# A helical minibinder against a bacterial globin domain-containing protein

Target sequence: MALTDKDIALVRETLALVLPIADAAAEMFYQHLFEIAPEVRPLFKGDIKKQGAMLMSSIKLAVDNINKPEVLLPTIQKLGERHAKYAVQEEHYTTVGHALLWTLEQGLADAFTDDVKKAWAATYTTLACEMIKAQRAVIE

Starting binder sequence: GKKGKKGKLSSKEIDAIYAKKLAKYEKKFEKMAKKGLKEIDEDEELSEEEKEEKKKKVRRRYIILKRSAKVVVQYLKEQAHANQ

The predicted pose of the binder on its target:
């Protein structure tokens, strides 16, 4: 699950293509997520547009700092602790990952190459594993 | 969508909302592209070859963004119709 410099570059380059439409992309992500897993909808209270903006900001922060663990890990650990407070289940991370990759595929179209898909999958898995570790530490 | 309006939106109202969203994105992308091209032209530290390479990336980004917004906005519009 190690991220290469190529993986990081591909994720950063394609994220830059999504950020200008981040509001719509996040909305598409939530619509798809709730379609494939309606049971997670209660976990996302409040305004979906505000939740989407927070999601996209968190993704950008994580990607900007993916090769700086001293900055990234505390941020990811706080997110995992927050998810434990809201009773997020570990299988939800897998479902979210599928919805995220699906959304990127739709929005990036032919720019979503196999290499880009692999890079995003590796990046998401790395972040999710760190969040799950932090969540387990809170739950015991 | 948790934040419904009073009653249902007509099909025409939904189409108008999403047409406006797409137009807003396209205007944003045009401004981004024009700004990027101008900044490249004004950069005295770039060779003409470097300027052309950077300009190609700006133009490709513009094309991709327009296509991506059309796809995403169309999806959201279809979901809005289905939720009526």

The site on this bacterial globin domain-containing protein was largely nonpolar. Target residues Leu17, Pro20, Ile21, Ala24 and Met28 formed one stretch of it, joined by Glu27 and Gln31, while Trp102, Gly107 and Asp110 came from later in the chain. The 84-residue minibinder met this surface with two helices. The first lay over the target's Pro20, Ile21 and Ala24, and the second ran from its Leu17 to its Gln31 and Trp102.

Each step made a change to the best design so far. All structures and outcomes were inferred by computation, and none was measured.

## The faces of the two helices

The first step put tyrosine in place of the binder's Phe29, and predicted affinity fell far below that of the starting design. From the first helix, phenylalanine had rested against the target's Pro20 and Ile21, whereas the variant could not be placed reliably on the target. The added hydroxyl may have found neither room nor a hydrogen-bond partner against these nonpolar residues.

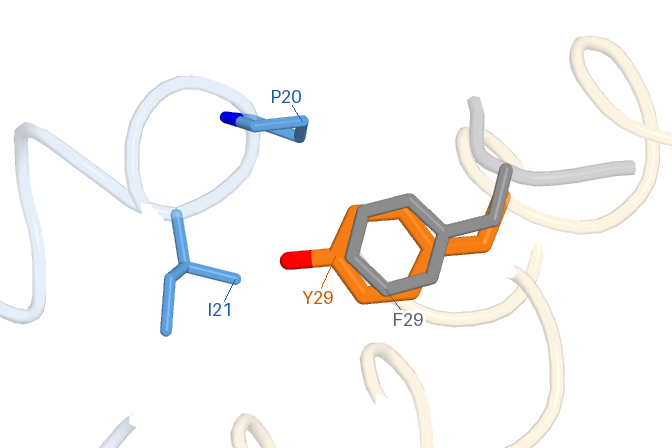
Tyrosine (orange, the new side chain) in place of Phe29 (gray, the old), with the target's Pro20 and Ile21 in blue. Here and below, any dashes link polar atoms that lie close in one sampled model; the text follows the consensus of the predictions, so the two can differ.

Carrying arginine in place of Gln79, on the second helix, the binder was predicted to bind about as well as the starting design. Glutamine had grazed the target's Gln31, and arginine grazed both Gln31 and Glu35 without forming a salt bridge. A new contact between the binder's Val71 and the target's Gln106 brought no evident benefit, and the change was not kept.

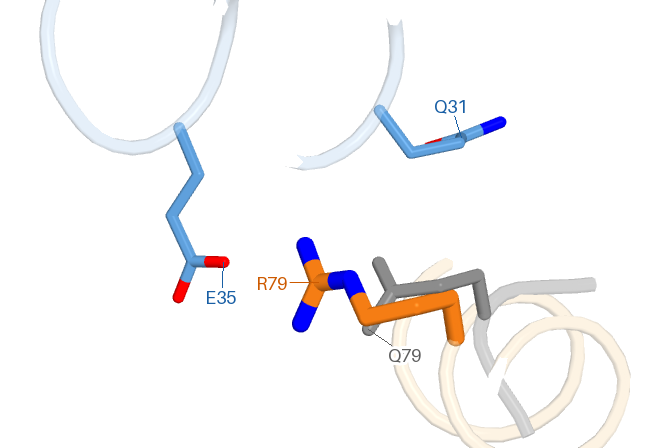
Arginine in place of Gln79, with the target's Gln31 and Glu35.

Valine in place of the binder's Leu76 likely disfavored complex formation. Leucine had reached from the second helix to the target's Ala24, Glu27 and Met28, and without it the binding arrangement became uncertain. Valine is shorter and less suited to a helix, and either property could have been responsible.

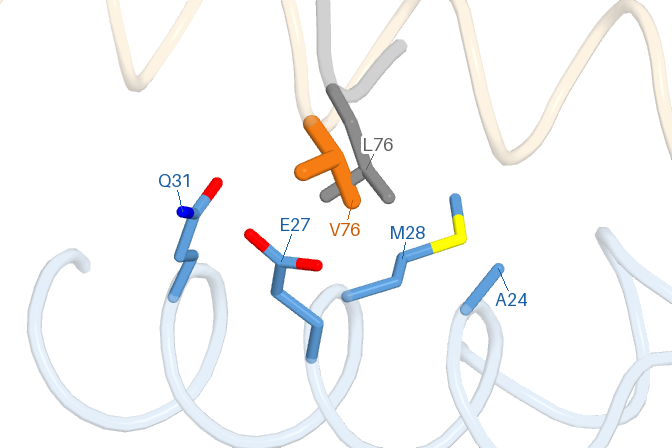
Valine in place of Leu76, with the target's Ala24, Glu27, Met28 and Gln31.

Phenylalanine in place of the binder's Arg67 amounted to a large loss for predicted binding. Arginine had made a salt bridge from the second helix to the target's Asp110. The variant gave no trustworthy model of the complex, but an uncharged ring cannot supply that pairing, which plausibly explained the loss.

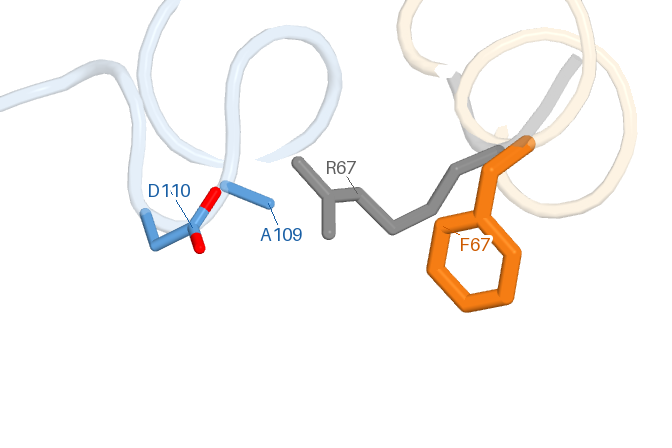
Phenylalanine in place of Arg67, laid onto the earlier design's pose, with the target's Ala109 and Asp110.

With tyrosine in place of Asn83, near the binder's C-terminus, predicted affinity was maintained. Asparagine had only brushed the target's Gln31, and tyrosine found no lasting partner. The position apparently lay too far out for a larger side chain to help, and asparagine stayed.

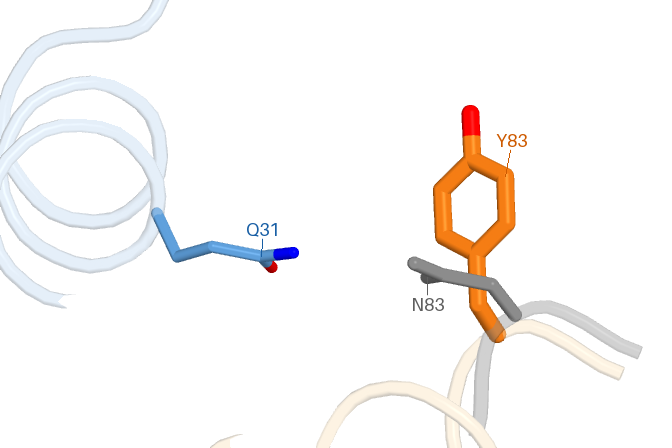
Tyrosine in place of Asn83, with the target's Gln31.

## Around the target's Ile21 and Ala24

With asparagine in place of Tyr25, the binder was expected to bind far worse than the starting design. This first-helix tyrosine had covered the target's Ile21 and Ala24 and formed a hydrogen bond to the Ala24 backbone. The variant had no well-defined position on the target. Asparagine can form hydrogen bonds, but it probably lacked the reach and broad surface of the ring.

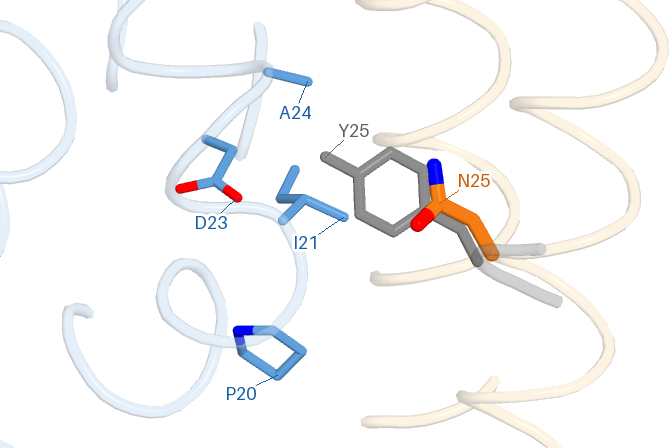
Asparagine in place of Tyr25, with the target's Pro20, Ile21, Asp23 and Ala24.

Methionine in place of the binder's Ala69 was predicted to disfavor complex formation. The alanine, on the second helix, had lain just within reach of the target's Ile21, and the variant's placement was unreliable. Such a light contact may have marked a tight space with little room to fill.

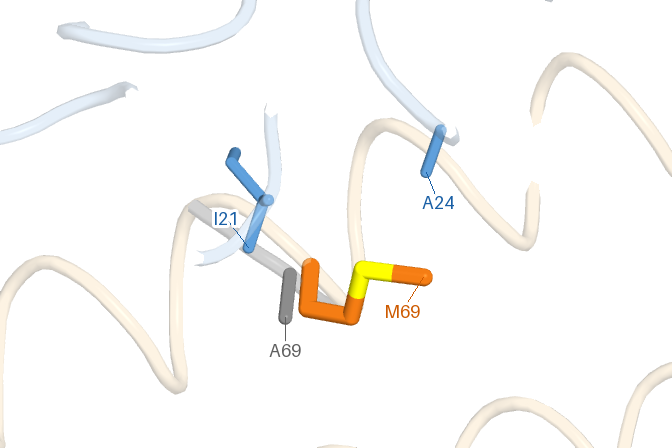
Methionine in place of Ala69, with the target's Ile21 and Ala24.

Methionine in place of the binder's Tyr25 was, by prediction, a severe loss for binding. Again no dependable arrangement replaced the one in which tyrosine met the target's Ile21 and Ala24. Since both a small polar residue and a flexible nonpolar one had fared badly, the position seemed to need the ring, its hydroxyl or both.

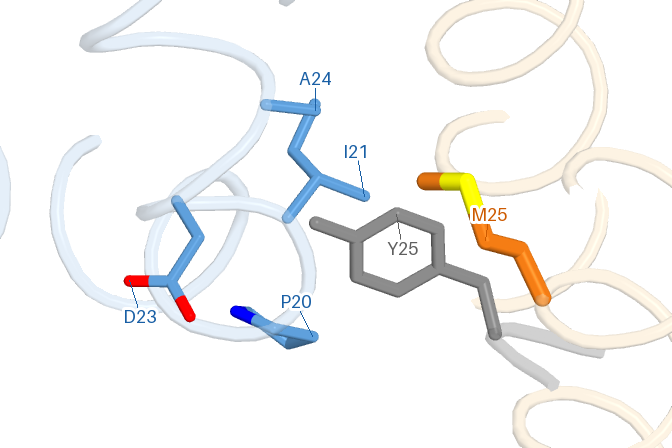
Methionine in place of Tyr25, with the target's Pro20, Ile21, Asp23 and Ala24.

## The binder's N-terminal loop

Predicted affinity held level with arginine in place of the binder's Lys3. Neither side chain made sustained contact with the target, and the exchange preserved the positive charge.

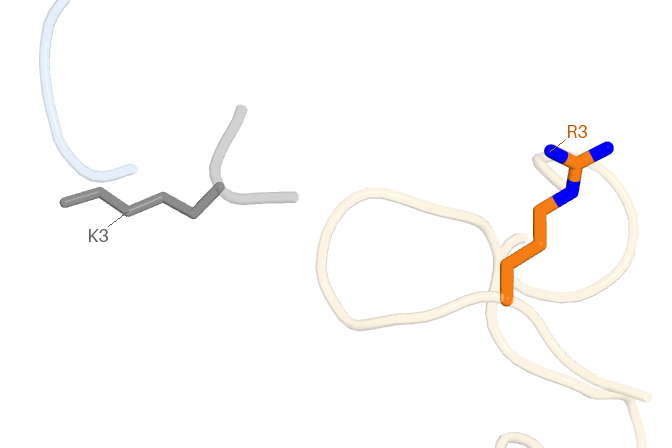
Arginine in place of Lys3, with the old binder laid onto the new pose and no target residue close enough to draw.

Carrying asparagine in place of Lys3, the binder was modelled as binding like the starting design. This residue also stayed clear of the target, so the charge here seemed dispensable. A hydrogen bond appeared between the binder's Tyr75 and the backbone of the target's His32, without evident advantage. No change had yet been kept.

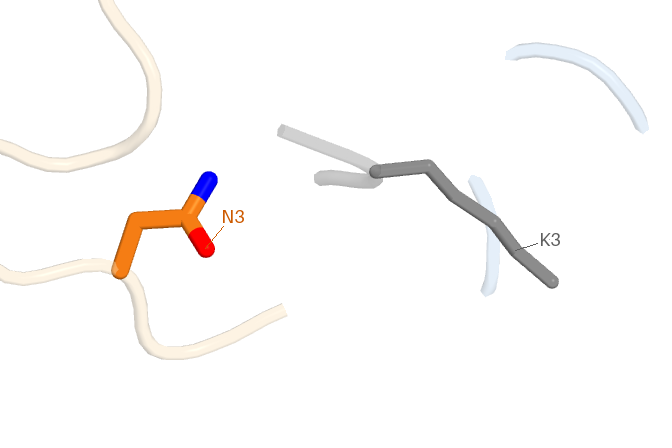
Asparagine in place of Lys3, with the old binder laid onto the new pose and no target residue within drawing range.

## Between the target's Leu17 and Asp110

Glutamine in place of the binder's Leu65 strongly favored complex formation in the prediction, and this variant became the best design so far. Leucine had leaned from the second helix against the target's Leu17 and Pro20, whereas glutamine kept only Leu17. Elsewhere, the binder's Ile64 gained contact with the target's Ala111, and its Tyr25 lost the hydrogen bond to the target's Ala24. Removing nonpolar bulk beside Pro20 may have let the binder settle differently, though the contacts did not fully explain so large a gain.

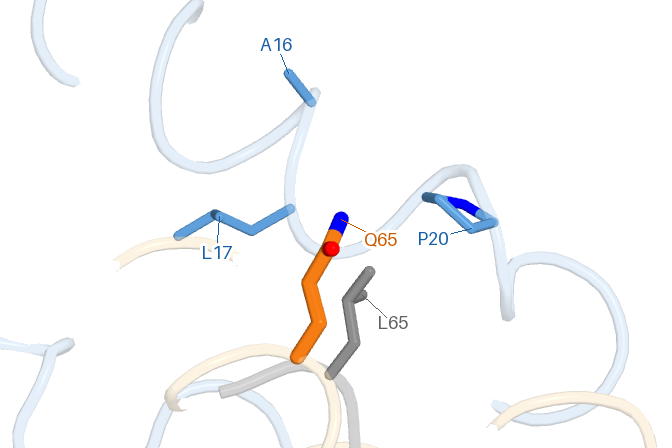
Glutamine in place of Leu65, with the target's Ala16, Leu17 and Pro20.

Against this new reference, lysine in place of the binder's Arg67 counted as a loss for predicted binding. Lysine preserved the salt bridge to the target's Asp110 and even added contact with its Ala109. Charge alone therefore seemed insufficient. Arginine's flat guanidinium group may have engaged the carboxylate in a way that neither lysine nor phenylalanine could.

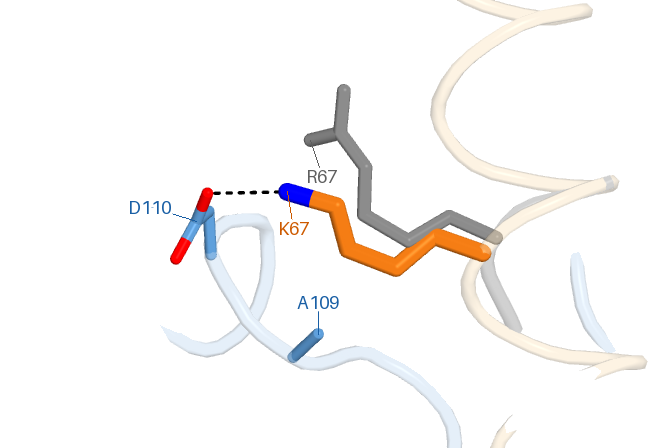
Lysine in place of Arg67, with the target's Ala109 and Asp110.

Computed affinity decreased with tyrosine in place of the binder's Gln65. The ring lay against the target's Leu17 and Pro20, as leucine had, and the earlier pattern returned: the binder's Ile64 left the target's Ala111, and its Tyr25 regained the bond to the target's Ala24. This supported the inference that a bulky, largely nonpolar residue here seated the binder less well.

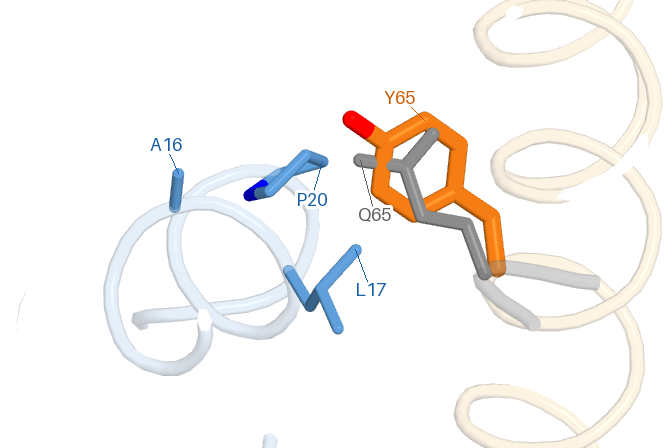
Tyrosine in place of Gln65, with the target's Ala16, Leu17 and Pro20.

Carrying alanine in place of Ser68, the binder was predicted to bind better than the best design so far, and the change was carried forward with Gln65. Alanine gave up serine's hydrogen bond to the backbone of the target's Gly107 but remained against that residue. Meanwhile, the binder's Gln65 gained a hydrogen bond to the backbone of the target's Leu17. That bond may have helped, as may alanine's preference for helices and the lower cost of burying a side chain with no hydroxyl.

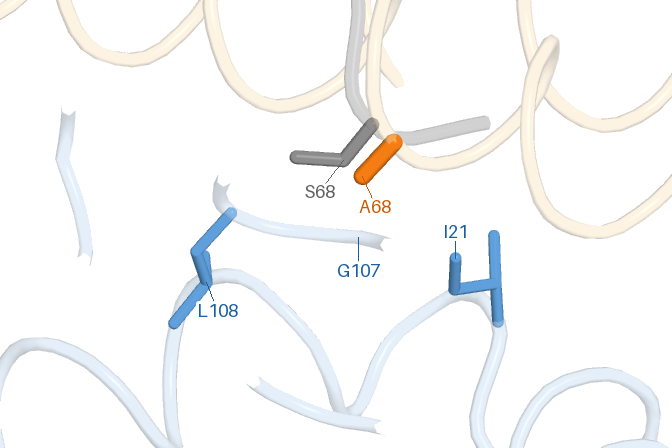
Alanine in place of Ser68, with the target's Ile21, Gly107 and Leu108.

Asparagine in place of the binder's Gln65 likely left complex formation unaffected, and glutamine was retained. The shorter amide kept the hydrogen bond to the target's Leu17 but no longer nestled against it. The binder's Ile64 shifted from the target's Ala111 to Leu17, and its Tyr25 again bonded to the target's Ala24. Because these shifts carried no apparent cost, an amide at position 65 seemed to matter more than the exact contacts of Ile64 or Tyr25.

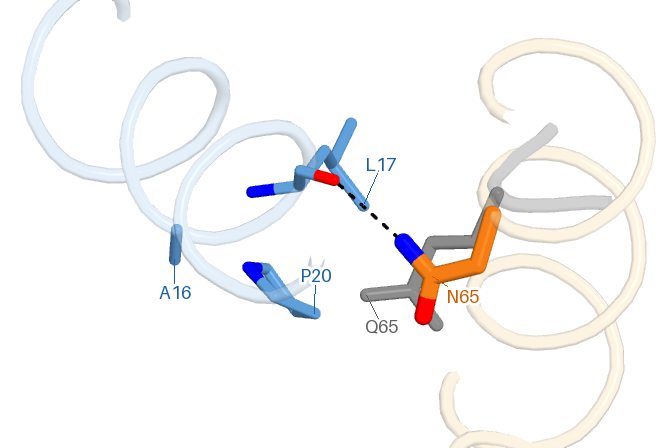
Asparagine in place of Gln65, with the target's Ala16, Leu17 and Pro20.

## From the target's Pro20 to its Trp102

Leucine in place of the binder's Val72 registered as a loss for modelled binding. Valine, on the second helix, had by now fitted among the target's Ile21, Ala24 and Met28. Leucine kept these neighbors and reached Ala25 too, while the binder's Tyr25 gained contact with the target's Asp23 and a hydrogen bond to its Ala24 backbone. The extra contacts may have reflected crowding in a space that valine already filled.

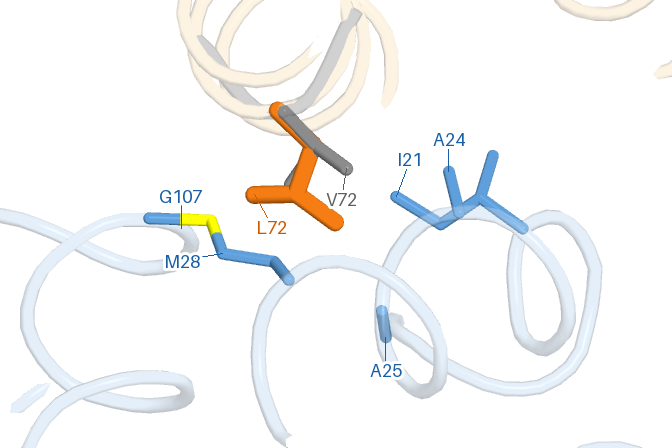
Leucine in place of Val72, with the target's Ile21, Ala24, Ala25, Met28 and Gly107.

Expected affinity was essentially unchanged with methionine in place of the binder's Lys28. Both side chains reached from the first helix to the target's Pro20, but only lysine formed a hydrogen bond to its backbone. That bond apparently added little, or methionine's nonpolar surface made up for it. Lysine stayed.

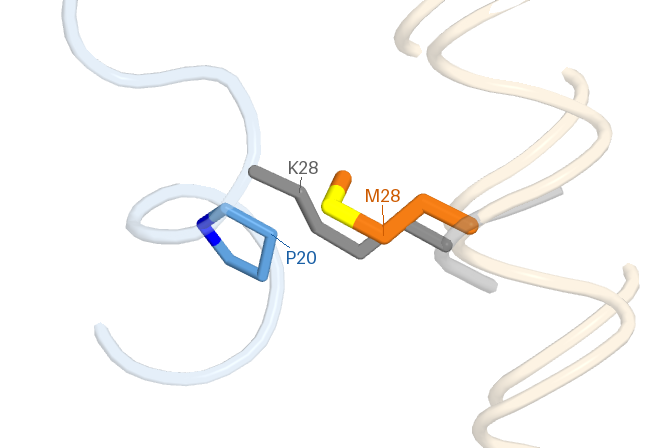
Methionine in place of Lys28, with the target's Pro20.

With valine in place of Tyr75, the binder was computed to bind far worse than the best design so far. This second-helix tyrosine had spanned the target's Met28, Gln31 and Trp102, whereas valine reached only Met28. The loss of the ring's broad coverage was the probable cause.

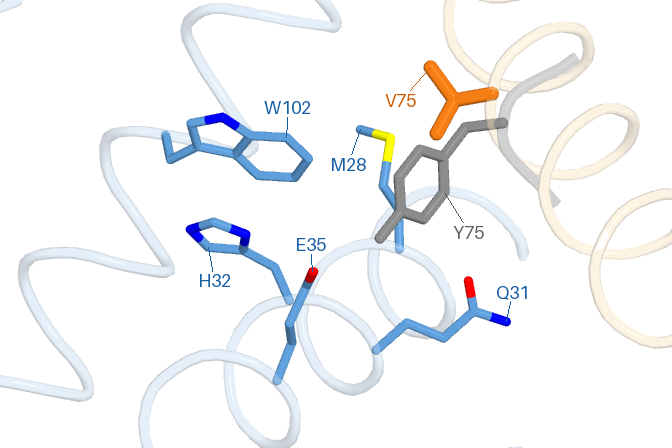
Valine in place of Tyr75, with the target's Met28, Gln31, His32, Glu35 and Trp102.

Leucine in place of the binder's Ala69 was predicted to disfavor complex formation strongly. Both residues merely skimmed the target's Ile21, so the contacts did not explain the result. Together with the earlier methionine, it suggested that this position tolerated little bulk.

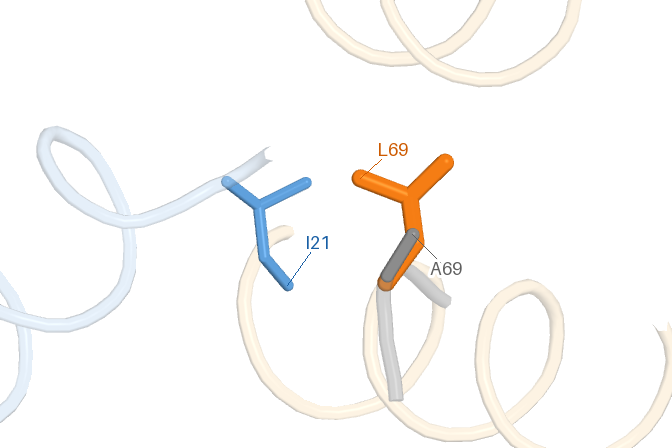
Leucine in place of Ala69, with the target's Ile21.

## The interface as a whole

The best design overall carried glutamine in place of Leu65 and alanine in place of Ser68, and its predicted binding was far better than that of the starting design.

Final binder sequence: GKKGKKGKLSSKEIDAIYAKKLAKYEKKFEKMAKKGLKEIDEDEELSEEEKEEKKKKVRRRYIIQKRAAKVVVQYLKEQAHANQ

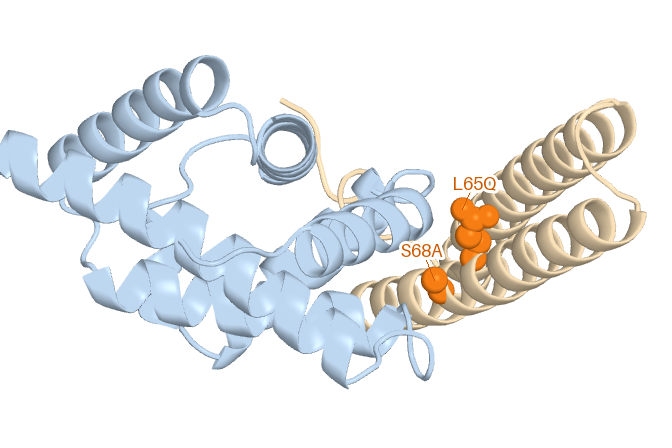
The whole final complex, with the target in pale blue, the binder in pale orange, and the binder's Gln65 and Ala68 side chains as orange spheres.

The final complex was modelled with confidence. On the binder's first helix, Lys28, Phe29 and Met32 gathered around the target's Pro20, while Tyr25 covered the target's Ile21 and Ala24 and now formed a hydrogen bond to its Asp23. On the second helix, Val72, Tyr75 and Leu76 surrounded the target's Met28. The binder's Arg61, Ile64, Val71 and Gln79 met the target's Leu17, Ala111, Gln106 and Gln31, respectively.

For this target, the predictions favored a closely fitted aromatic and nonpolar face on the binder: tyrosine at positions 25 and 75, phenylalanine at 29, valine at 72 and leucine at 76. They preferred alanine at 68, against the target's Gly107, and at 69, beside its Ile21. Polar groups suited two particular places, with an amide at 65 by the backbone of the target's Leu17 and arginine at 67 opposite its Asp110. The changes tried at binder positions 3, 28, 79 and 83 made little difference. The predictions weighed against giving up either tyrosine ring, adding a hydroxyl at 29, shortening 76, enlarging 69 or 72, placing a bulky hydrophobic residue at 65, and replacing Arg67 even with lysine.